Mutations at the interface between a minibinder and an enterococcal AraC effector-binding domain

The target, an AraC effector-binding domain-containing protein from Enterococcus: MHFEQIVKPEQWILSQSFTVKVEEIPQVIGPTFMKLGGFIQEQGIQILSTPFVSYKNMDESGGVDETSVKMEVGFPVAEEVKNASTIASDSYFLPSYKALSYLYVGRYEEMTDPYFAMLDEIKRIGGKFIGTSYEYYLSDEEIPAEQQETIMELVYE

The starting minibinder, of 64 residues: MKFLDLLEEYFNSEEGEERFEEFFPPEVLEEFKEKLKEFRESGKYNFISVLSEIARILFRAAFR

Folding the sequences together gives this model.
Amino acid sequence: MHFEQIVKPEQWILSQSFTVKVEEIPQVIGPTFMKLGGFIQEQGIQILSTPFVSYKNMDESGGVDETSVKMEVGFPVAEEVKNASTIASDSYFLPSYKALSYLYVGRYEEMTDPYFAMLDEIKRIGGKFIGTSYEYYLSDEEIPAEQQETIMELVYE
Amino acid sequence: MKFLDLLEEYFNSEEGEERFEEFFPPEVLEEFKEKLKEFRESGKYNFISVLSEIARILFRAAFR
Repeated sequence: MHFEQIVKPEQWILSQSFTVKVEEIPQVIGPTFMKLGGFIQEQGIQILSTPFVSYKNMDESGGVDETSVKMEVGFPVAEEVKNASTIASDSYFLPSYKALSYLYVGRYEEMTDPYFAMLDEIKRIGGKFIGTSYEYYLSDEEIPAEQQETIMELVYE
Repeated sequence: MKFLDLLEEYFNSEEGEERFEEFFPPEVLEEFKEKLKEFRESGKYNFISVLSEIARILFRAAFR
């Protein structure tokens, strides 16, 4: 596995943030993808890439408090979306950050090993995982689930 | 693994199924439940891997 050390450029975000129990996560992700995607299409908003899910309060081992998961569901966008509040969402300028990045392709059971290896690689290079991840979902509906592509990012300092 | 127990228990309950089906058809819920079962049977998973696969299912369903 080849991980890439990246400096993610600063960019505008259109998103909604949540603090939820772990069992609630699926039912905030799906509807939020649909809401933001529909709004983007309706308003003609220029996106920079595919949607993401981000977890904000992970511990050093990649775990979370299952009763209080801080997360964000969103899209990188070309400019501030000033009317985001009309759909109970936010738009803000995300500063540049360092991350370890990996393009994951394949079956779900193989994803566990890359995540653990990424945490180890951050330590190996002298970095500190700060508990923030980003995942970008690249595949469309025509691609079988086992061939879906996901960009995995672990933010470190 | 507590988080997998929480997910399975909720989405096999009447409330969990009703809430999920407000946005997605039953076949997506069944795919979701099958993935949870596969994770349990494999024994090889963590928080990120489970929820990442679920998010991929939901992404496909949301943008179909």

The site on the target includes a largely nonpolar helical stretch from Val22 to Gly37, strands bearing Tyr55 and Tyr137, a flank around Tyr108 and Thr112, and an acidic edge from Asp140 to Glu142. The binder has four helices and lays helix 4 across this site, while helices 1 and 2 meet the helical stretch and helix 3 reaches the flank.

All structures and changes in binding are computed, not measured in the laboratory. Each design is made from, and compared with, the parent sequence, meaning the best one so far. Residues belong to the binder unless assigned to the target.

1. Introduced into the starting binder, p.Lys35Glu + p.Leu58Val is a large predicted setback. In the parent, Lys35 of helix 3 rests on target Tyr108, and Leu58 of helix 4 covers target Pro26, Ile29 and Gly30. The mutant cannot be placed reliably. The shorter valine may underfill its patch, but the charge reversal could also be responsible.

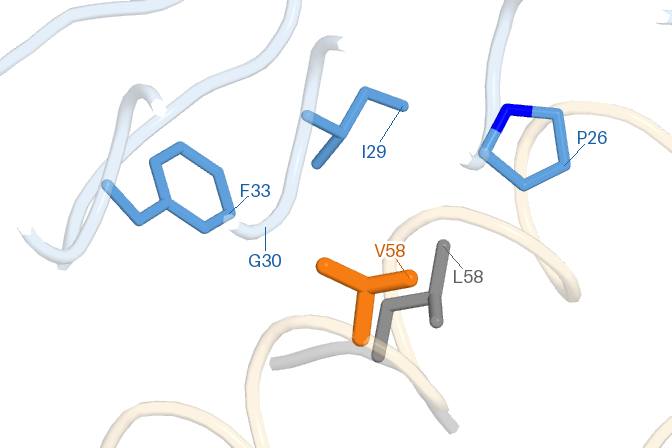
Binder p.Leu58Val beside target Pro26, Ile29, Gly30 and Phe33, with the old side chain gray, the new one orange and target residues blue. The close-ups each come from a single predicted structure, whose polar contacts are dashed; some don't hold up in repeat predictions, and the text doesn't count them.

2. Predicted binding, given p.Tyr10Leu + p.Ser49Thr, drops steeply. Tyr10 of helix 1 hydrogen-bonds to target Gln27, and Ser49 of helix 4 to target Thr112. Leucine cannot make the first bond, and threonine's methyl might crowd the second, though no dependable complex emerges to show either effect.

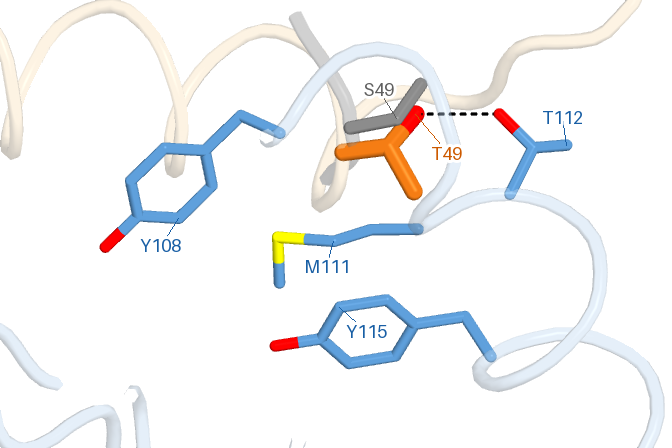
Binder p.Ser49Thr with target Tyr108, Met111, Thr112 and Tyr115.

3. The binder bearing p.Phe23Tyr + p.Leu58Tyr is expected to engage the target less tightly than the parent sequence does. Phe23 of helix 2 touches target Pro31, while Leu58 lies close against the same target helix. The new contacts are uncertain, but a bulky phenol may fit poorly in leucine's place.

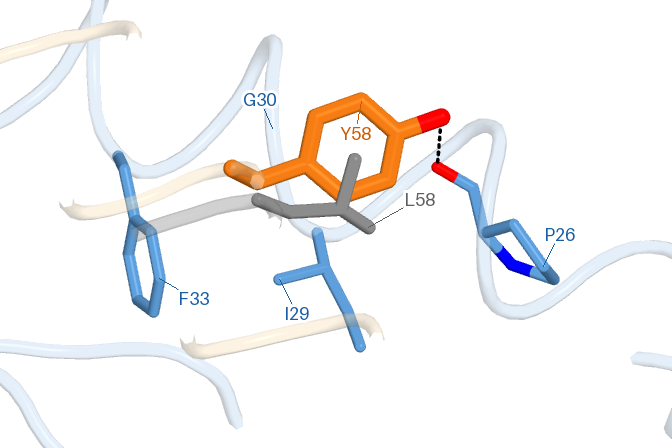
Binder p.Leu58Tyr with target Pro26, Ile29, Gly30 and Phe33.

4. Introduced alone, p.Ser49Pro is a setback for modelled binding, and leaves the binder's placement in doubt. Proline lacks the hydroxyl that bonds to target Thr112 and may also strain the start of helix 4.

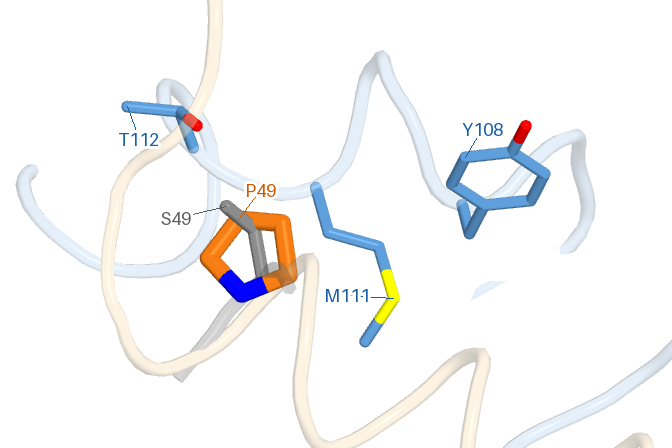
Binder p.Ser49Pro with target Tyr108, Met111 and Thr112.

5. Computed binding, given p.Ser49Leu + p.Glu53Ile, drops. Two polar residues of helix 4, facing target Thr112 and Tyr108 respectively, become hydrocarbons. No trustworthy arrangement results, so a preference for polar partners on this flank is only an inference.

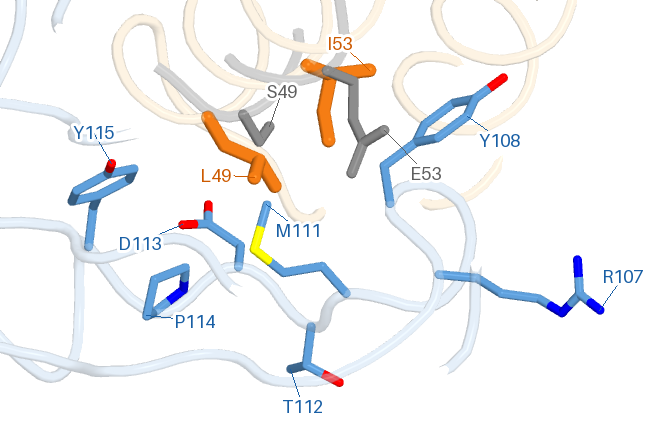
Binder p.Ser49Leu + p.Glu53Ile with target Arg107, Tyr108 and Met111 through Tyr115.

6. The binder bearing p.Phe39Met + p.Glu53Tyr is predicted to hold the target far less tightly than its parent. Phe39 of helix 3 and Glu53 both lean on target Tyr108. Removing one ring and adding another may upset that shared packing, although the mutant's geometry is unresolved.

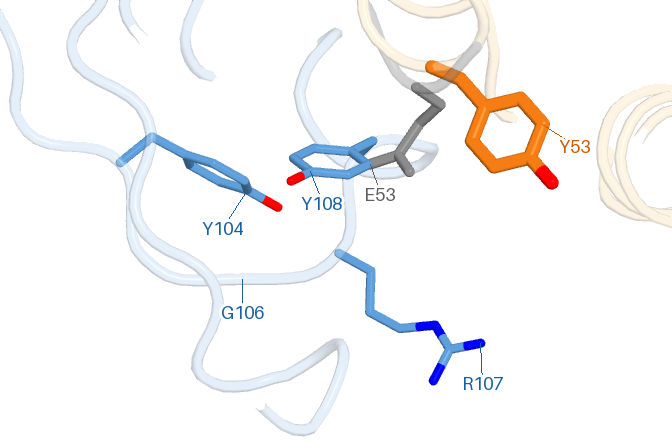
Binder p.Glu53Tyr with target Tyr104, Gly106, Arg107 and Tyr108.

7. The pair p.Leu7Lys + p.Arg19Gln is a major setback for expected binding. Leu7 of helix 1 lies against target Glu23 and Pro26, whereas Arg19 of helix 2 only grazes target Gln27. A charge in place of leucine's nonpolar contact seems the likelier cause, but there is no reliable complex to inspect.

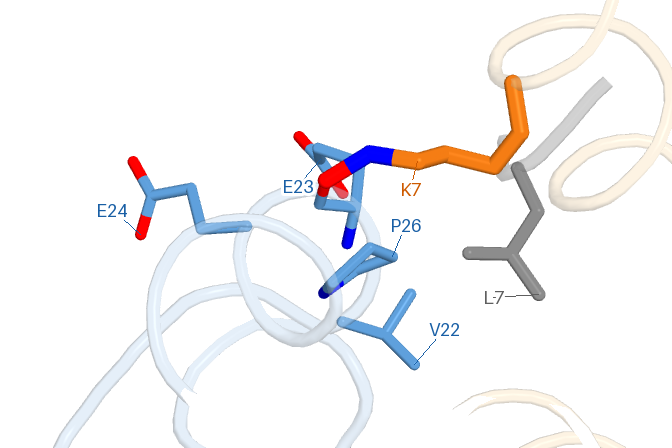
Binder p.Leu7Lys with target Val22, Glu23, Glu24 and Pro26.

8. Modelled binding, given p.Arg60Tyr, falls. Arg60 of helix 4 merely brushes target Glu141 and Gln148, and the tyrosine's position is uncertain, so contacts explain little. Positive charge near the acidic edge may be useful even at a distance.

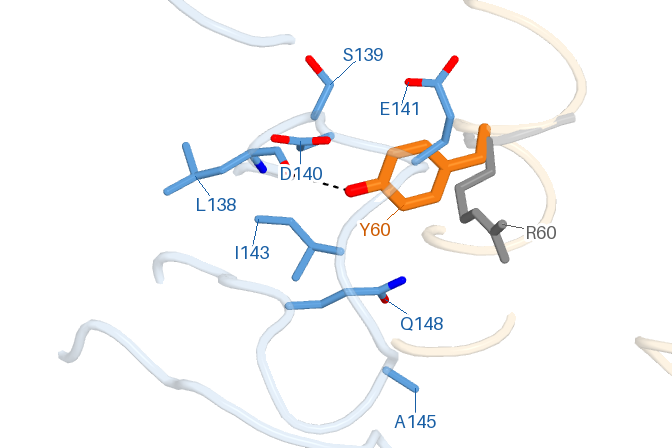
Binder p.Arg60Tyr with target Ser139, Asp140, Glu141 and Gln148.

9. The binder bearing p.Arg56Ser + p.Phe59Tyr is predicted to engage the target far more tightly, and becomes the parent sequence. In helix 4, Arg56 gives up hydrogen bonds to target Gln148 and the backbone of target Gly106 and Ala145, while Ser56 instead touches and hydrogen-bonds to target Tyr108. Tyr59 keeps the ring's contacts with target Phe33, Pro51 and Tyr137 and extends to target Ser139 and Asp140. Serine may relieve crowding, and the phenol may suit the polar loop, but their contributions cannot be separated.

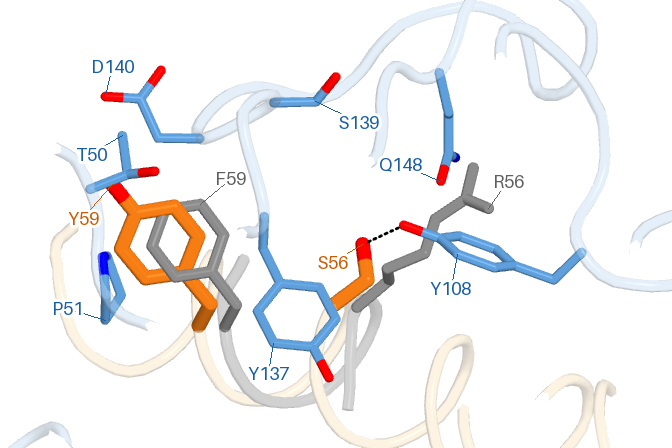
Binder p.Arg56Ser + p.Phe59Tyr with target Pro51, Tyr108, Tyr137, Ser139, Asp140 and Gln148.

10. Introduced into this new parent, p.Ile48Met + p.Ser49Pro is a predicted setback. Met48, in helix 4, retains isoleucine's contacts with target Tyr55, Met58 and Tyr115 but loses target Glu135. Pro49 settles against target Met111 and Thr112, which serine only skims in this parent. The added packing apparently fails to repay the cost of the pair.

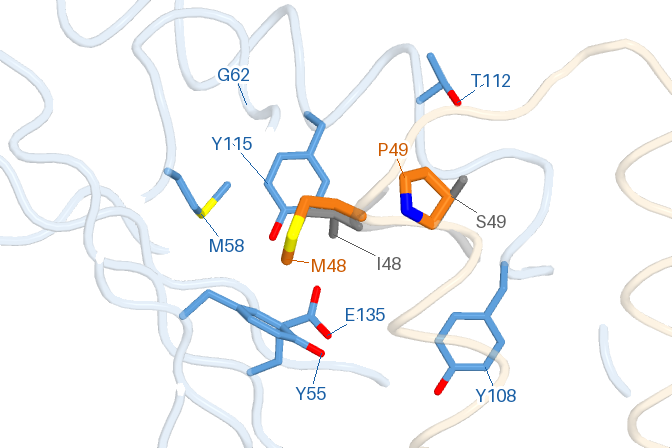
Binder p.Ile48Met + p.Ser49Pro with target Tyr55, Met58, Thr112, Tyr115 and Glu135.

11. Computed binding, given p.Ser49Pro alone, drops in this parent too. Proline again meets target Met111 and Thr112, and Asn46 gains target Phe116, so the contacts do not account for the loss. A backbone penalty would fit all three proline designs.

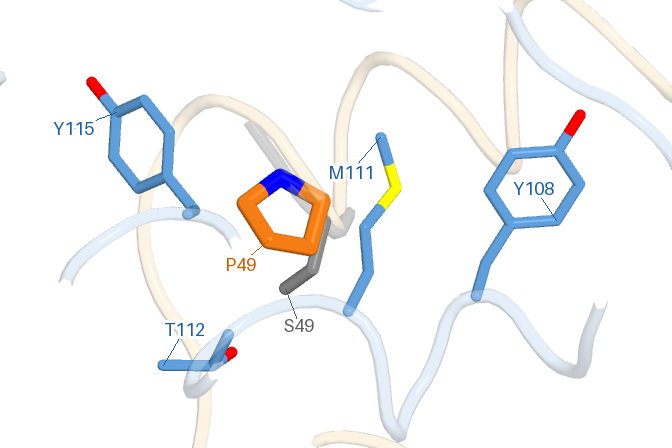
Binder p.Ser49Pro with target Tyr108, Met111, Thr112 and Tyr115.

12. The binder bearing p.Phe23Met + p.Phe47Asn is expected to engage far less tightly than the parent sequence. Met23 still touches target Pro31. Phe47 of helix 4, however, sits among target Val22, Ile25, Tyr55 and Val64, and asparagine scarcely reaches the last of these. Vacating this hydrophobic pocket is the probable cause.

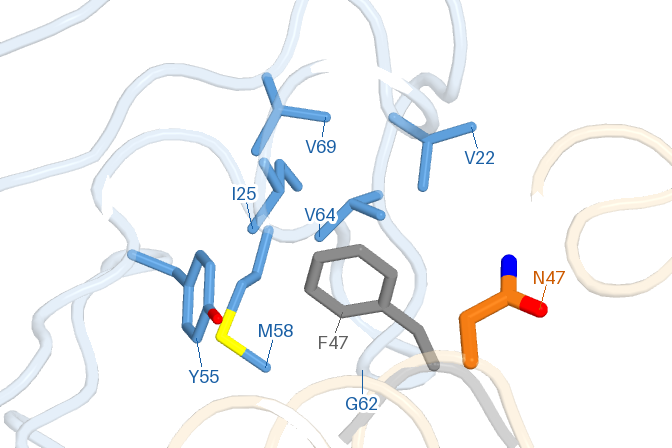
Binder p.Phe47Asn with target Val22, Ile25, Tyr55 and Val64.

13. The pair p.Phe23Tyr + p.Lys44Asn is an improvement for predicted binding, and both mutations are carried forward. Tyr23 preserves the contact with target Pro31. In the loop before helix 4, Asn44 trades lysine's salt bridge to target Asp113 for glancing contact with target Glu109 and Thr112, and Ser52 loses its hydrogen bond to target Glu135. These changes leave the gain unexplained, though the result points to Tyr58 as the liability in design 3.

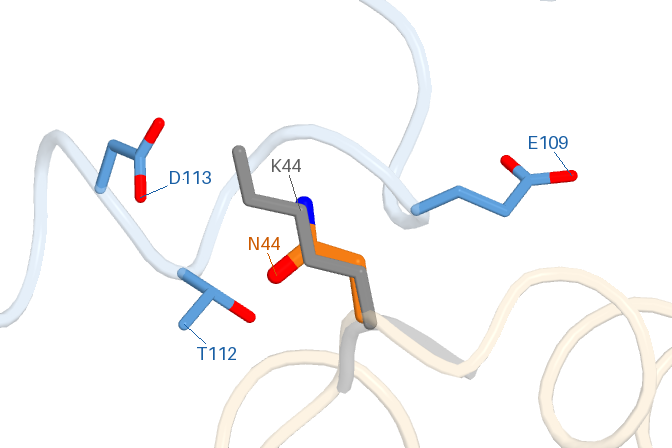
Binder p.Lys44Asn with target Glu109, Thr112 and Asp113.

14. Modelled binding, given p.Lys2Pro + p.Leu58Tyr, drops sharply, and no credible placement is found. Lys2 hardly meets target Glu66, although proline could disturb helix 1. Leu58 still covers target Pro26, Ile29 and Gly30. Every design replacing it has lost ground, suggesting a close fit, though none changes it alone.

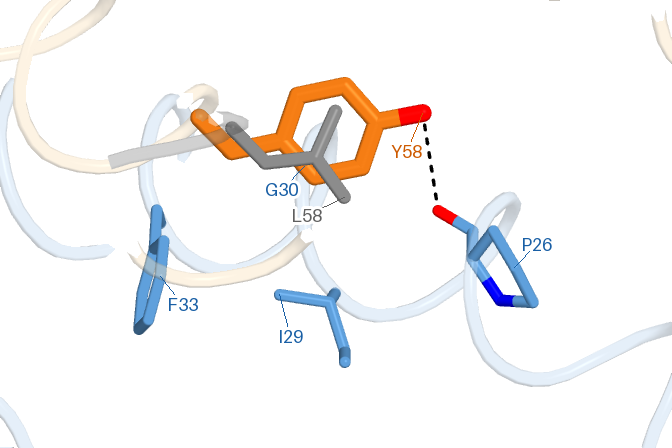
Binder p.Leu58Tyr beside target Pro26, Ile29, Gly30 and Phe33.

15. The binder bearing p.Glu38Val + p.Tyr45Ser is computed to engage far less tightly than its parent. Val38, in helix 3, replaces a like-charge approach to target Glu109 with packing, while loop residue 45 loses its faint contact with target Thr112. New hydrogen bonds form nearby, yet Leu6 and Tyr10 lose target Val22 and Glu23 respectively. The original residues may help maintain the binder's own shape.

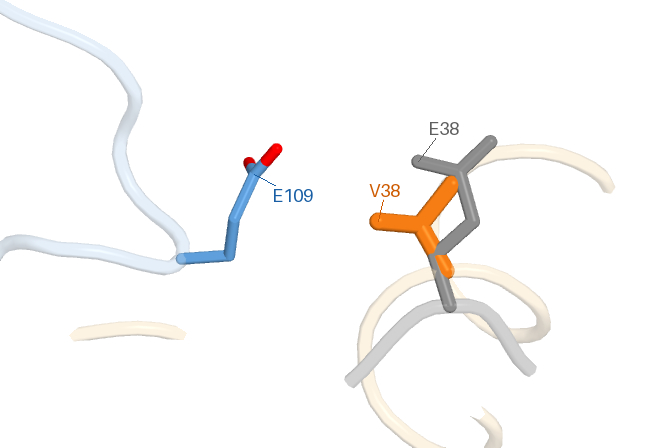
Binder p.Glu38Val with target Glu109.

16. Introduced into helix 4, p.Phe47Met + p.Leu51Phe is a large predicted setback. Of its pocket, residue 47 keeps only target Val64. Residue 51 shifts from target Ile25 and Tyr55 to target Val22 and Ile25. Neither now rests on target Tyr55, which suggests that a ring one turn along cannot stand in for Phe47.

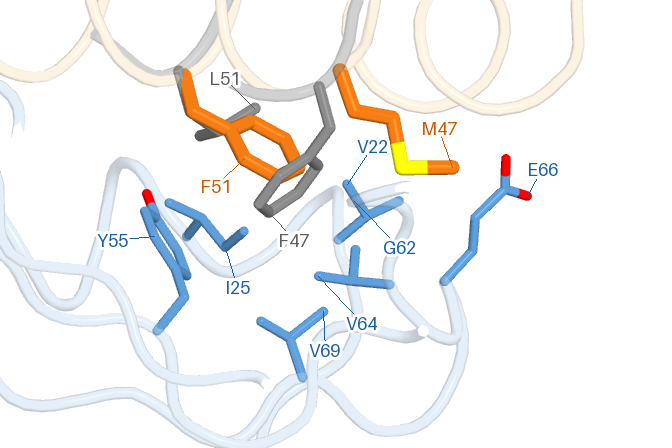
Binder p.Phe47Met + p.Leu51Phe with target Val22, Ile25, Tyr55 and Val64.

17. Predicted binding, given p.Leu51Met, rises, and this design becomes the parent sequence. Methionine meets target Ile25 and Tyr55 as leucine does. Ser52 gains a hydrogen bond to target Tyr137, while Asn46 loses a backbone bond to target Thr112. The flexible, unbranched side chain may let helix 4 seat more comfortably.

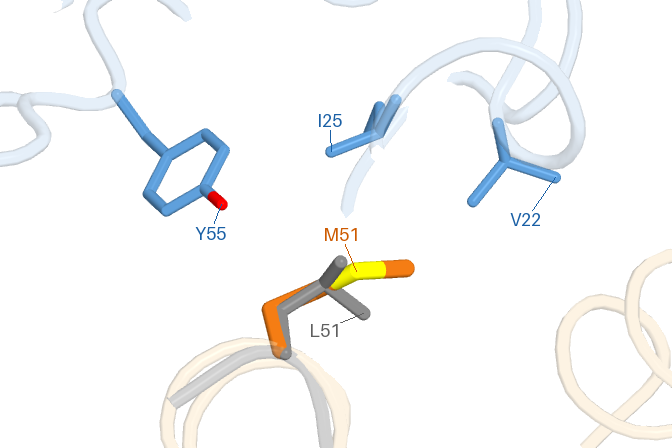
Binder p.Leu51Met with target Val22, Ile25 and Tyr55.

18. The binder bearing p.Phe20Ile + p.Arg64Lys is expected to engage about as tightly as the parent sequence, which is retained. Neither original residue has a stable target contact. Ile20 of helix 2 reaches target Pro26 and Gln27, and the terminal Lys64 forms a salt bridge with target Glu142. These peripheral gains may be worth little, or be offset as Ala62 leaves target Phe33.

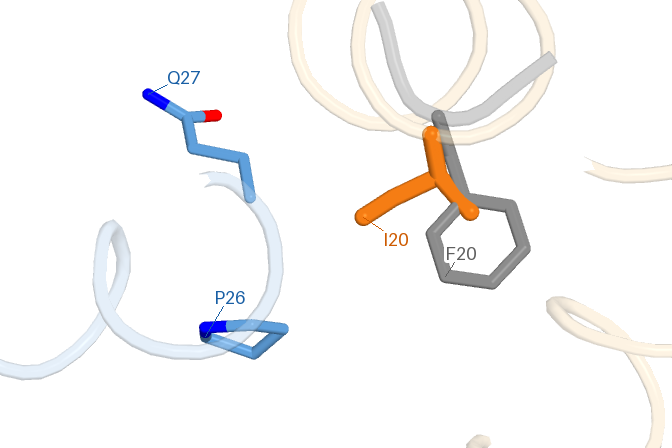
Binder p.Phe20Ile with target Pro26 and Gln27.

The best overall is design 17, which carries p.Phe23Tyr + p.Lys44Asn + p.Leu51Met + p.Arg56Ser + p.Phe59Tyr. Its interface is modelled with confidence, and its predicted binding is far better than that of the starting binder.

Its sequence: MKFLDLLEEYFNSEEGEERFEEYFPPEVLEEFKEKLKEFRESGNYNFISVMSEIASILYRAAFR

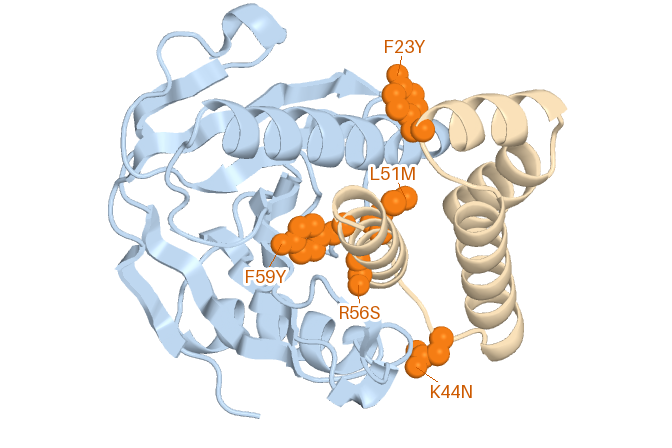
The whole final complex, with the target pale blue, the binder pale orange and the side chains that differ from the start as orange spheres.

The predictions favor an interface carried by the hydrophobic face of helix 4: an aromatic Phe47 in the pocket by target Tyr55, Ile48 alongside, a flexible Met51 against target Ile25, and a leucine-sized residue 58 over target Pro26 to Gly30. Leu7 and Tyr10 support it from helix 1, and Phe39 and Glu53 flank target Tyr108. They also favor a small polar Ser56 together with Tyr59, and Tyr23 together with Asn44, each demonstrated only as a pair, along with serine at 49 and arginine at 60 near the acidic edge. They disfavor proline at 49 and tyrosine at 60 and, on evidence from paired mutations, removal of the ring at 47, resizing of residue 58, a charge at 7, and joint replacement of Glu38 and Tyr45. Added contacts at the rim do not by themselves ensure better predicted binding.